# Mutations in an antibody Fv against HxlR

The target was the HTH-type transcriptional activator HxlR from Desulfovibrionaceae.

Target sequence: MKTAIAPCAVKELGDKRYRCFFELTLLVMGGKWKPIVIYHLGRAGVMRFSELRRSMAGVTERMLARQLRELEADGIVTRTVFREVPPRVEYALTDLGRGLVPILEELRDWGAAYEQAMDAEGRFRGPGYENPVPGLRSAV

Starting Fv, numbered sequentially along each chain: VH: EVQLVESGGGLVQPGGSLRLSCAASGFTISDYEMHWVRQAPGKGLEWVAVIDLFSDTIAYADSVKGRFTISADTSKNTAYLQMNSLRAEDTAVYYCARKEESELFGFGYWGQGTLVTVSS VL: DIQMTQSPSSLSASVGDRVTITCRASQDVFDFLAWYQQKPGKAPKLLIYSATDLQSGVPSRFSGSGSGTDFTLTISSLQPEDFATYYCQQADSFPFTFGQGTKVEIK

In silico complex, binder last:
Amino acid sequence: MKTAIAPCAVKELGDKRYRCFFELTLLVMGGKWKPIVIYHLGRAGVMRFSELRRSMAGVTERMLARQLRELEADGIVTRTVFREVPPRVEYALTDLGRGLVPILEELRDWGAAYEQAMDAEGRFRGPGYENPVPGLRSAV
Amino acid sequence: EVQLVESGGGLVQPGGSLRLSCAASGFTISDYEMHWVRQAPGKGLEWVAVIDLFSDTIAYADSVKGRFTISADTSKNTAYLQMNSLRAEDTAVYYCARKEESELFGFGYWGQGTLVTVSS
Amino acid sequence: DIQMTQSPSSLSASVGDRVTITCRASQDVFDFLAWYQQKPGKAPKLLIYSATDLQSGVPSRFSGSGSGTDFTLTISSLQPEDFATYYCQQADSFPFTFGQGTKVEIK
């Protein structure tokens, strides 16, 4: 019988402080923009900065660059600079970063289910009222 | 060929107003951040304002907030700086500048500047 | 506001010398930093963007290094045409801010 609850020690990994692995995951890939960046790169393989920005409405150039620098520092993306005029910068997932793609697909599927639930309650507003592709509904 | 040409500078009394223009050619201003930077005689560079039509962003230096208004007219491919309630310390050469595209953090193109003198 | 502190304010050097100018940000600006050269009566000219990347048409004797809060502009072998004032500028957050400038004089 072991019901003792010990205080969780704060762990450190570089500059990250956390108690559980879920917190670590959120520090690495959480927030508004990072999951979206990882998802796009997972689908496209390689993207230029401008392609990423165009796919992400409302993100400023420096906000996206900051997100990408953090993802690079955390080992999730690679940044490649091609020395041409003007320089071309491309991003791709590392092997470690690619491991997040299935997780994000499940998050996407849950989001679709949430939207459907909110639509049934009359809380959804947007162009999503057209009949979706049949497979999309089953992604719950 | 990218060019920026400022105009509208001149002599004005304290409390007066001027509108500066930055006519752009060789690119479309709605695709880039457009900035104003000033330099008082014998002094360093001071950033003044930005307009970015893509992200709908406008911002100002604290020294000019509430007095200066940045705007753009895409049909004329021109950015503007409306300067009201001018003070002697606003005396400077005013440059417009284009921030380089993507994650190239720097102002790659500058106009020749237009002088604003605020004096009684 | 992010304060940018340049050092030194001025320096004198001979043709061929290695010149180093430093710039310190009051908070982390990542690599969102630019270096400019300005000659009297002229608009500034971009030398280095994104802290380390050389602008097209700028001689390779210019280089930038650093990230976060501490940045350096290096001129590996000073030339007569490098007589100018140099500015750093952060582009991380508004208001953007410049260092106070470093005047480089050739002996």
């Amino acid at each position: 019988m072991k019901t003792a609850i010990a205080p969780c020690a704060v762990k450190e990994l570089g500059d990250k402080r956390y108690r559980c692995f879920f917190e670590l995951t959120l520090l690495v890939m959480g927030g508004k923009w990072k999951p979206i960046v990882i998802y796009h790169l997972g689908r496209a393989g390689v993207m230029r900065f401008s392609e990423l920005r165009r796919s992400m409405a409302g993100v400023t150039e420096r906000m996206l660059a900051r997100q990408l620098r953090e993802l690079e520092a955390d080992g999730i993306v690679t940044r490649t600079v091609f020395r041409e005029v003007p320089p071309r910068v491309e991003y791709a997932l590392t092997d470690l970063g690619r491991g997040l793609v299935p997780i994000l697909e499940e998050l996407r599927d849950w989001g679709a289910a949430y939207e459907q639930a909110m639509d049934a309650e009359g809380r959804f507003r947007g162009p999503g009222y057209e009949n979706p592709v049949p497979g999309l509904r089953s992604a719950v | 060929e990218v060019q920026l040409v400022e105009s509208g500078g001149g002599l004005v009394q304290p409390g007066g107003s001027l509108r500066l223009s930055c006519a752009a050619s060789g690119f479309t201003i709605s695709d880039y951040e457009m900035h104003w930077v000033r330099q008082a005689p014998g002094k360093g560079l001071e950033w003044v304002a930005v307009i970015d039509l893509f992200s709908d962003t406008i911002a100002y230096a604290d020294s000019v907030k509430g007095r200066f208004t940045i705007s753009a007219d895409t049909s004329k491919n021109t950015a503007y700086l409306q300067m009201n309630s001018l003070r002697a310390e606003d005396t400077a050469v005013y440059y417009c500048a284009r921030k380089e595209e993507s994650e190239l953090f720097g102002f790659g193109y500058w106009g020749q500047g237009t002088l604003v003198t605020v004096s009684s | 506001d992010i304060q940018m502190t340049q050092s030194p304010s001025s320096l004198s050097a001979s043709v061929g010398d290695r010149v180093t100018i430093t710039c310190r940000a009051s908070q982390d600006v990542f690599d969102f930093l630019a270096w400019y050269q300005q000659k009297p009566g002229k608009a500034p000219k971009l030398l280095i963007y994104s802290a380390t990347d050389l602008q097209s048409g700028v001689p390779s004797r210019f280089s930038g290094s650093g990230s976060g809060t501490d940045f350096t502009l290096t001129i590996s072998s000073l030339q007569p045409e490098d007589f100018a004032t140099y500015y750093c500028q952060q582009a991380d957050s508004f208001p953007f801010t410049f260092g106070q400038g470093t005047k480089v004089e050739i002996k």

All structures and mutation outcomes came from a model's prediction and scoring of the interface, not from measurement.

## VH F105W and VL D31W

The candidate carrying VH F105W and VL D31W ranked lower than the starting design and was dropped. VH Phe105 had rested against target Arg62 and Ala65, and VL Asp31 had formed a salt bridge with target Arg69. The mutant could not be placed reliably, so added bulk and lost charge were only possible causes.

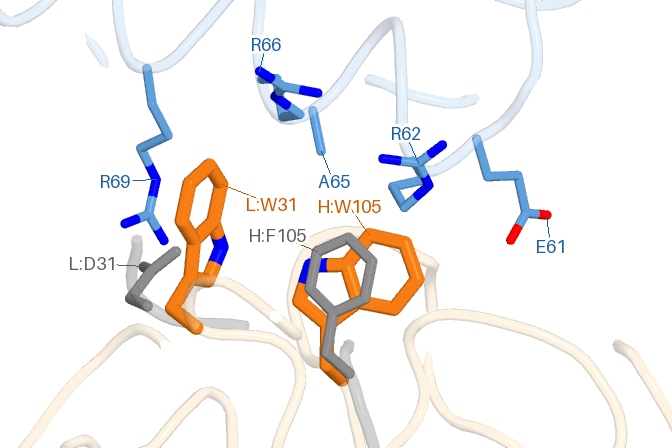
VH F105W and VL D31W (old side chains gray, new orange) with target Glu61, Arg62, Ala65, Arg66 and Arg69 (blue). Only one of the repeated predictions is pictured each time, with dashes for its possible hydrogen bonds; the text follows the consensus of the predictions, so the two can differ.

## VH F105Y and VH G108F

With VH F105Y and VH G108F, the modelled interaction got stronger, and this became the parent sequence. VH Tyr105 kept the phenylalanine's contacts and added a hydrogen bond to target Glu61. VH Phe108 reached target Pro87, whereas glycine had lacked a steady partner. Either the hydroxyl or the new ring could have supplied the gain.

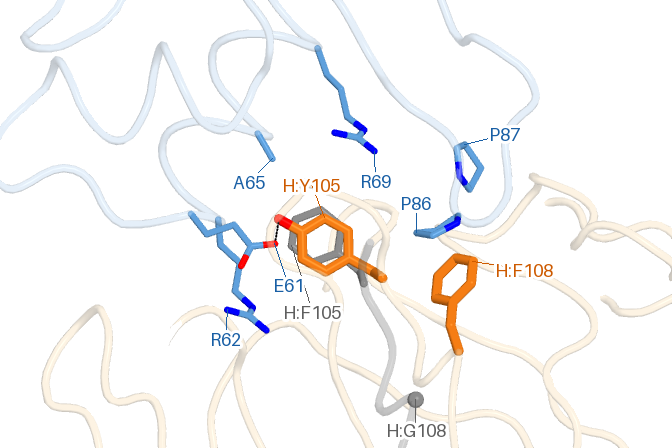
VH F105Y and VH G108F with target Glu61, Arg62, Ala65 and Pro87.

## VH E103D

VH E103D came out ahead in the prediction and was kept. Like glutamate, aspartate lay against target Phe49, formed salt bridges with Arg69 and Arg79, and hydrogen-bonded to Tyr91. It also gained backbone hydrogen bonds to those arginines, suggesting that the shorter acid let CDR-H3 settle closer.

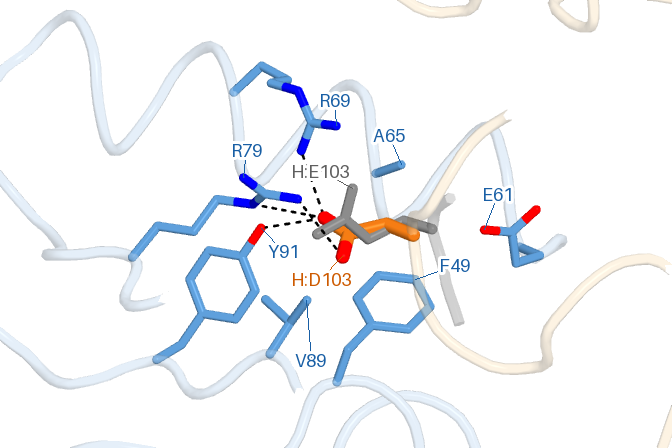
VH E103D with target Phe49, Arg69, Arg79 and Tyr91.

## VL Y49R and VL F96D

Together, VL Y49R and VL F96D were inferior by the score and were discarded. In the framework, VL Arg49 still touched target Pro87 but lost the tyrosine's hydrogen bond to target Arg83. VL Asp96 replaced aromatic contact with target Arg62 by a salt bridge. Elsewhere, VH Tyr105 lost target Glu61, and VH Glu101 switched from target Arg54 to Arg48. The new charge pairing apparently did not offset the disruption.

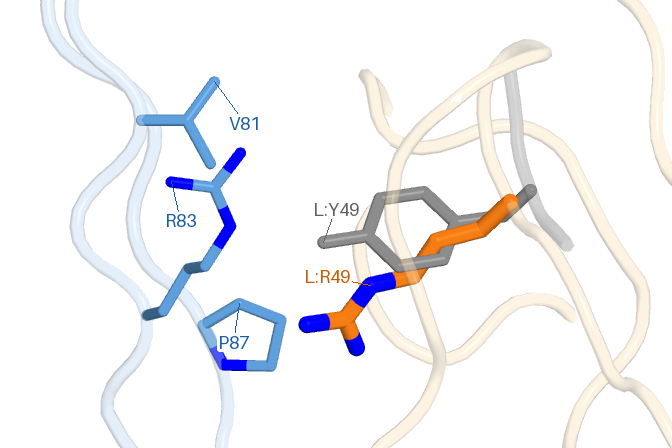
VL Y49R with target Val81, Arg83 and Pro87.

## VH D103R and VL D92Y

Combining VH D103R with VL D92Y gave a candidate that ranked far lower, and the parent sequence stayed. No dependable complex emerged. VH Asp103 had paired with target Arg69 and Arg79, and VL Asp92 with target Arg66. Removing these acids while bringing positive charge to a basic surface was a plausible cause.

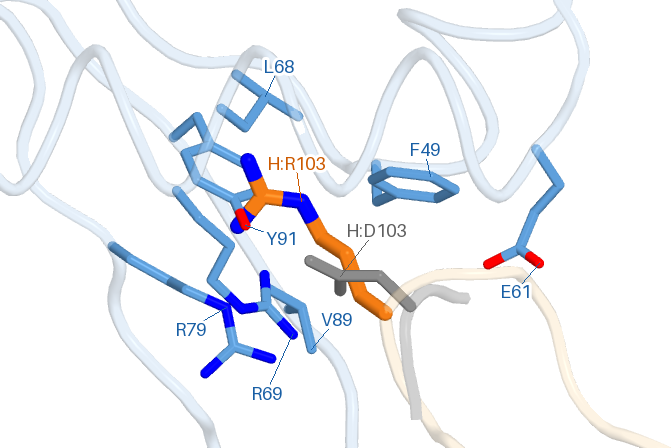
VH D103R, laid onto the parent sequence's pose, with target Phe49, Arg69, Arg79 and Tyr91.

## VH F54Y and VH D103Y

VH F54Y plus VH D103Y came out far behind and was set aside. In the parent sequence, VH Phe54 lay along target Arg53 and Arg54. The mutant's binding geometry was uncertain. A bulky, neutral tyrosine could not reproduce the salt bridges of VH Asp103, although its effect was not isolated.

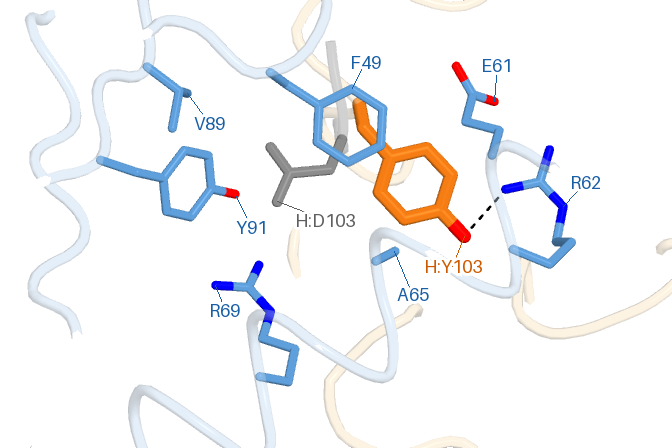
VH D103Y with target Phe49, Ala65, Arg69 and Tyr91.

## VH D103S

The single mutant VH D103S was expected to be a much weaker binder and was not kept. Serine touched target Phe49, Val89 and Tyr91 and retained a backbone hydrogen bond to Arg79, but the aspartate's salt bridges were gone. So were those from VH Glu33 to target Arg62 and VH Glu101 to target Arg54. Being small and polar seemed insufficient here without the charge.

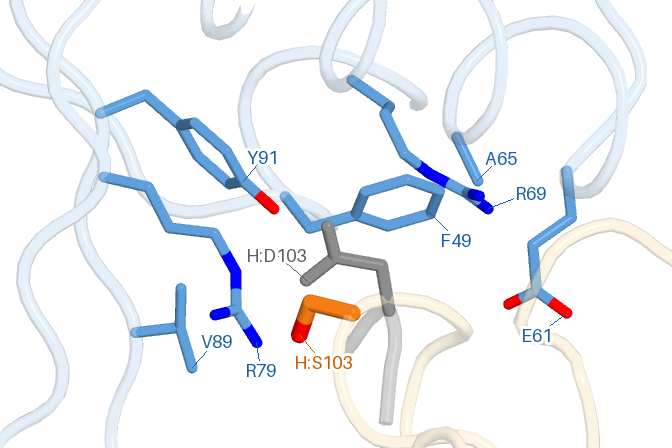
VH D103S with target Phe49, Arg69, Arg79, Val89 and Tyr91.

## VH S102E

VH S102E ranked higher and joined the parent sequence. Serine had only grazed the target. Glutamate formed a salt bridge with target Arg48, hydrogen-bonded to the backbone of Ser50, and lay against Arg88 and Val89. Its length and charge probably let it engage groups that serine had left unused.

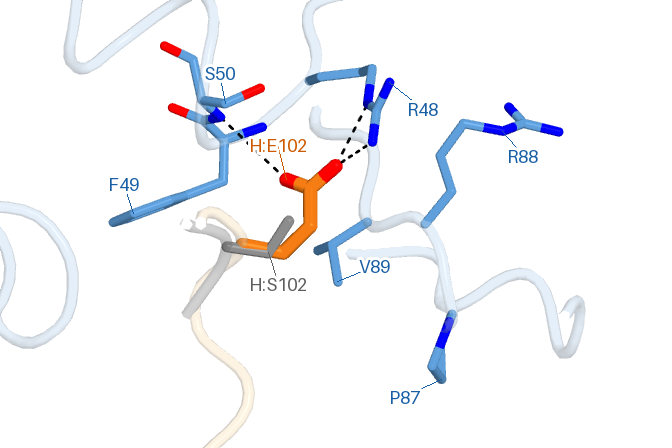
VH S102E with target Arg48, Ser50, Arg88 and Val89.

## VH E101D and VH D103E

The modelled interaction got much weaker with VH E101D and VH D103E, so neither was carried forward. The salt bridges survived, from VH Asp101 to target Arg54 and from VH Glu103 to target Arg69 and Arg79. However, the backbone hydrogen bond to target Arg69 disappeared, and neighbouring VH Glu102 lost its hold on target Ser50 and Val89. With net charge unchanged, the placement of the acids appeared to matter.

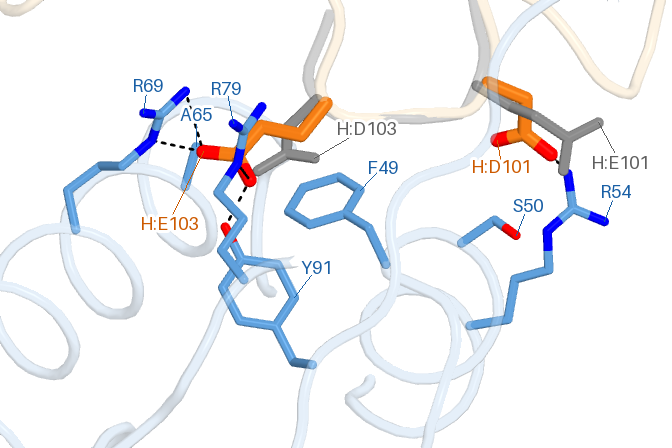
VH E101D and VH D103E with target Ser50, Arg54, Arg69 and Arg79.

## VH S55G and VL L54Y

A candidate with VH S55G and VL L54Y ranked about level with the parent sequence, which was retained. VH Gly55, like serine, only brushed target Arg53. VL Tyr54 made a backbone hydrogen bond to target Arg83, which leucine had scarcely reached, but the pair brought no evident benefit.

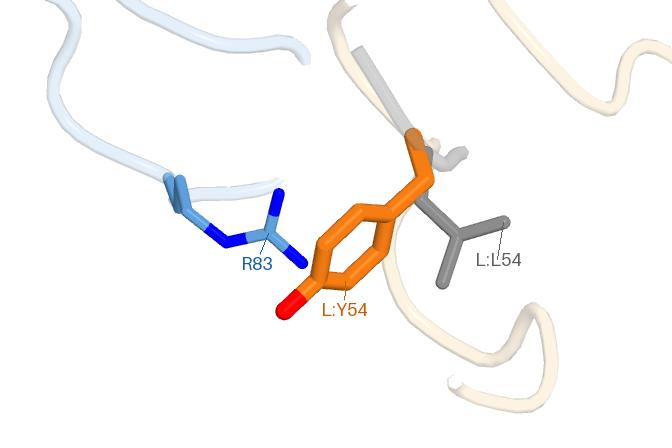
VL L54Y with target Arg83.

## VH D103T

VH D103T was far inferior by the score and was rejected. Threonine hydrogen-bonded to target Arg79 and Tyr91 and touched Phe49 and Ala65, but could not form salt bridges. VH Glu102 also lost contact with target Ser50 and Arg88. As with serine, a hydroxyl seemed a poor substitute for a carboxylate.

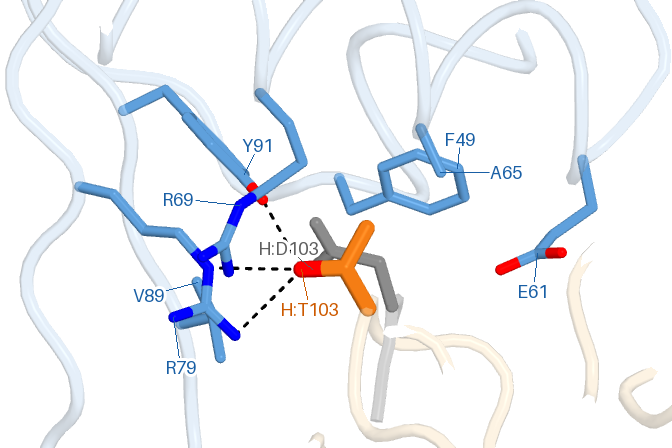
VH D103T with target Phe49, Ala65, Arg69, Arg79 and Tyr91.

## VL F30L and VL F96I

VL F30L and VL F96I together were superior by the score, and both entered the parent sequence. VL Leu30 kept contact with target Arg66 but gave up Arg69. VL Ile96 hardly reached target Arg62, against which VL Phe94 now rested. The smaller side chains may have eased crowding, though the contacts did not clearly explain the gain.

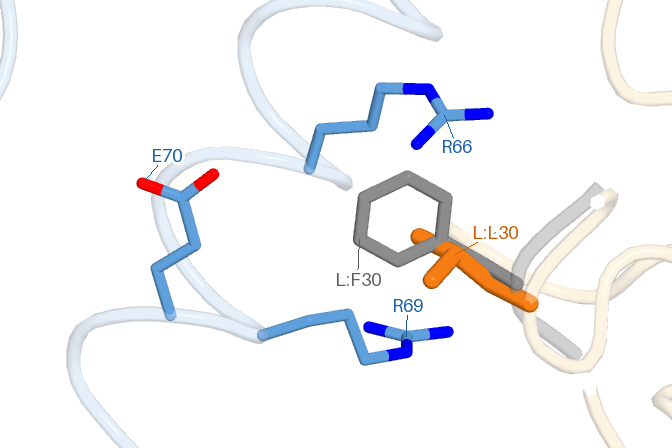
VL F30L with target Arg66, Arg69 and Glu70.

## VH D103L

VH D103L fell far behind in the prediction and was dropped. Leucine sat against target Phe49 and Ala65 but made none of the aspartate's polar bonds to Arg69, Arg79 or Tyr91. VH Glu101 and VH Glu102 lost contacts too, suggesting that the aspartate helped position its neighbours.

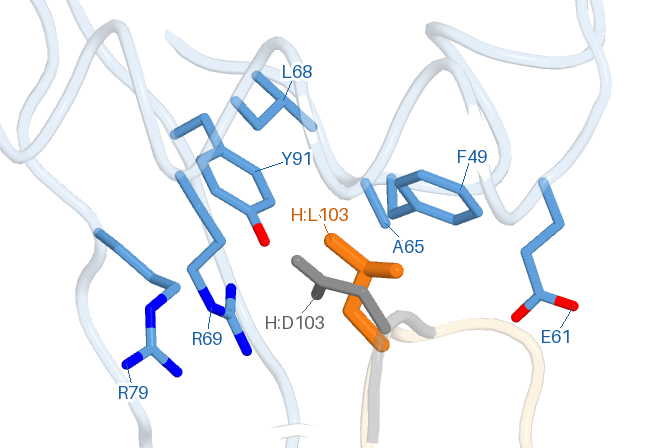
VH D103L with target Phe49, Ala65, Arg69, Arg79 and Tyr91.

## VH E102L and VL D31Q

With VH E102L and VL D31Q, the Fv was expected to bind much more weakly, and the parent sequence stood. The mutations removed acids paired with target Arg48 and Arg69, respectively. Lost charge pairing was a likely explanation, but no trustworthy arrangement was predicted and the mutations' effects could not be separated.

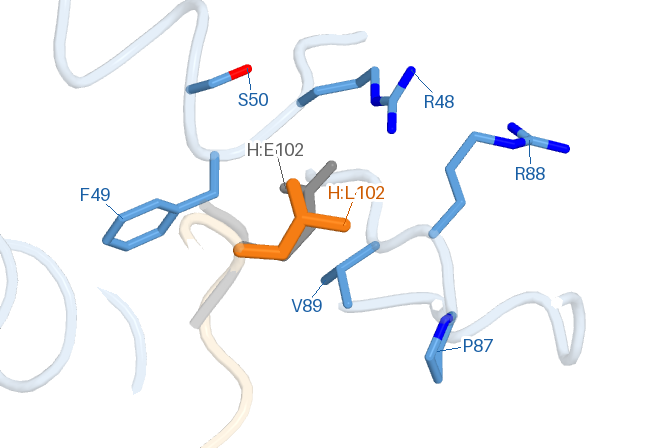
VH E102L with target Arg48, Phe49, Ser50, Arg88 and Val89.

## The resulting design and what the predictions favored

The best design carried VH S102E, E103D, F105Y and G108F with VL F30L and F96I. It ranked far higher than the starting design, and its interface was predicted with confidence.

Final sequence: VH: EVQLVESGGGLVQPGGSLRLSCAASGFTISDYEMHWVRQAPGKGLEWVAVIDLFSDTIAYADSVKGRFTISADTSKNTAYLQMNSLRAEDTAVYYCARKEEEDLYGFFYWGQGTLVTVSS VL: DIQMTQSPSSLSASVGDRVTITCRASQDVLDFLAWYQQKPGKAPKLLIYSATDLQSGVPSRFSGSGSGTDFTLTISSLQPEDFATYYCQQADSFPITFGQGTKVEIK

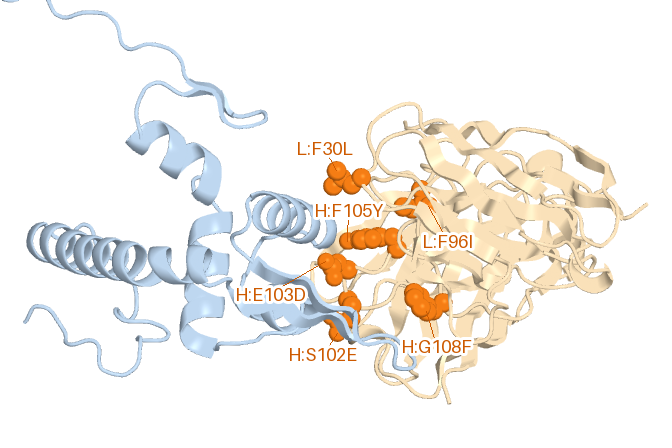
The final complex, with the target pale blue, the binder pale orange and side chains that differ from the start as orange spheres.

Against this arginine-rich surface, the predictions favored precisely placed acids, especially in CDR-H3. The clearest preference was for VH Asp103, facing target Arg69, Arg79 and Tyr91. Beside it, VH Glu102 engaged target Arg48 and the adjoining backbone, while VH Glu101 paired with target Arg48 and Arg54. VH Glu33, VH Asp52, VL Asp31 and VL Asp92 met target Arg62, Arg53, Arg69 and Arg66, respectively, though none was tested alone.

Around these acids, the predictions favored aromatic VH Tyr105 and VH Phe108 against target Glu61 and Pro87, and aliphatic side chains at VL positions 30 and 96, each supported only as a pair. They argued against neutral residues at VH position 103, whether polar or hydrophobic. Less directly, the paired mutations also argued against removing other interface acids or exchanging the long and short acids at VH positions 101 and 103.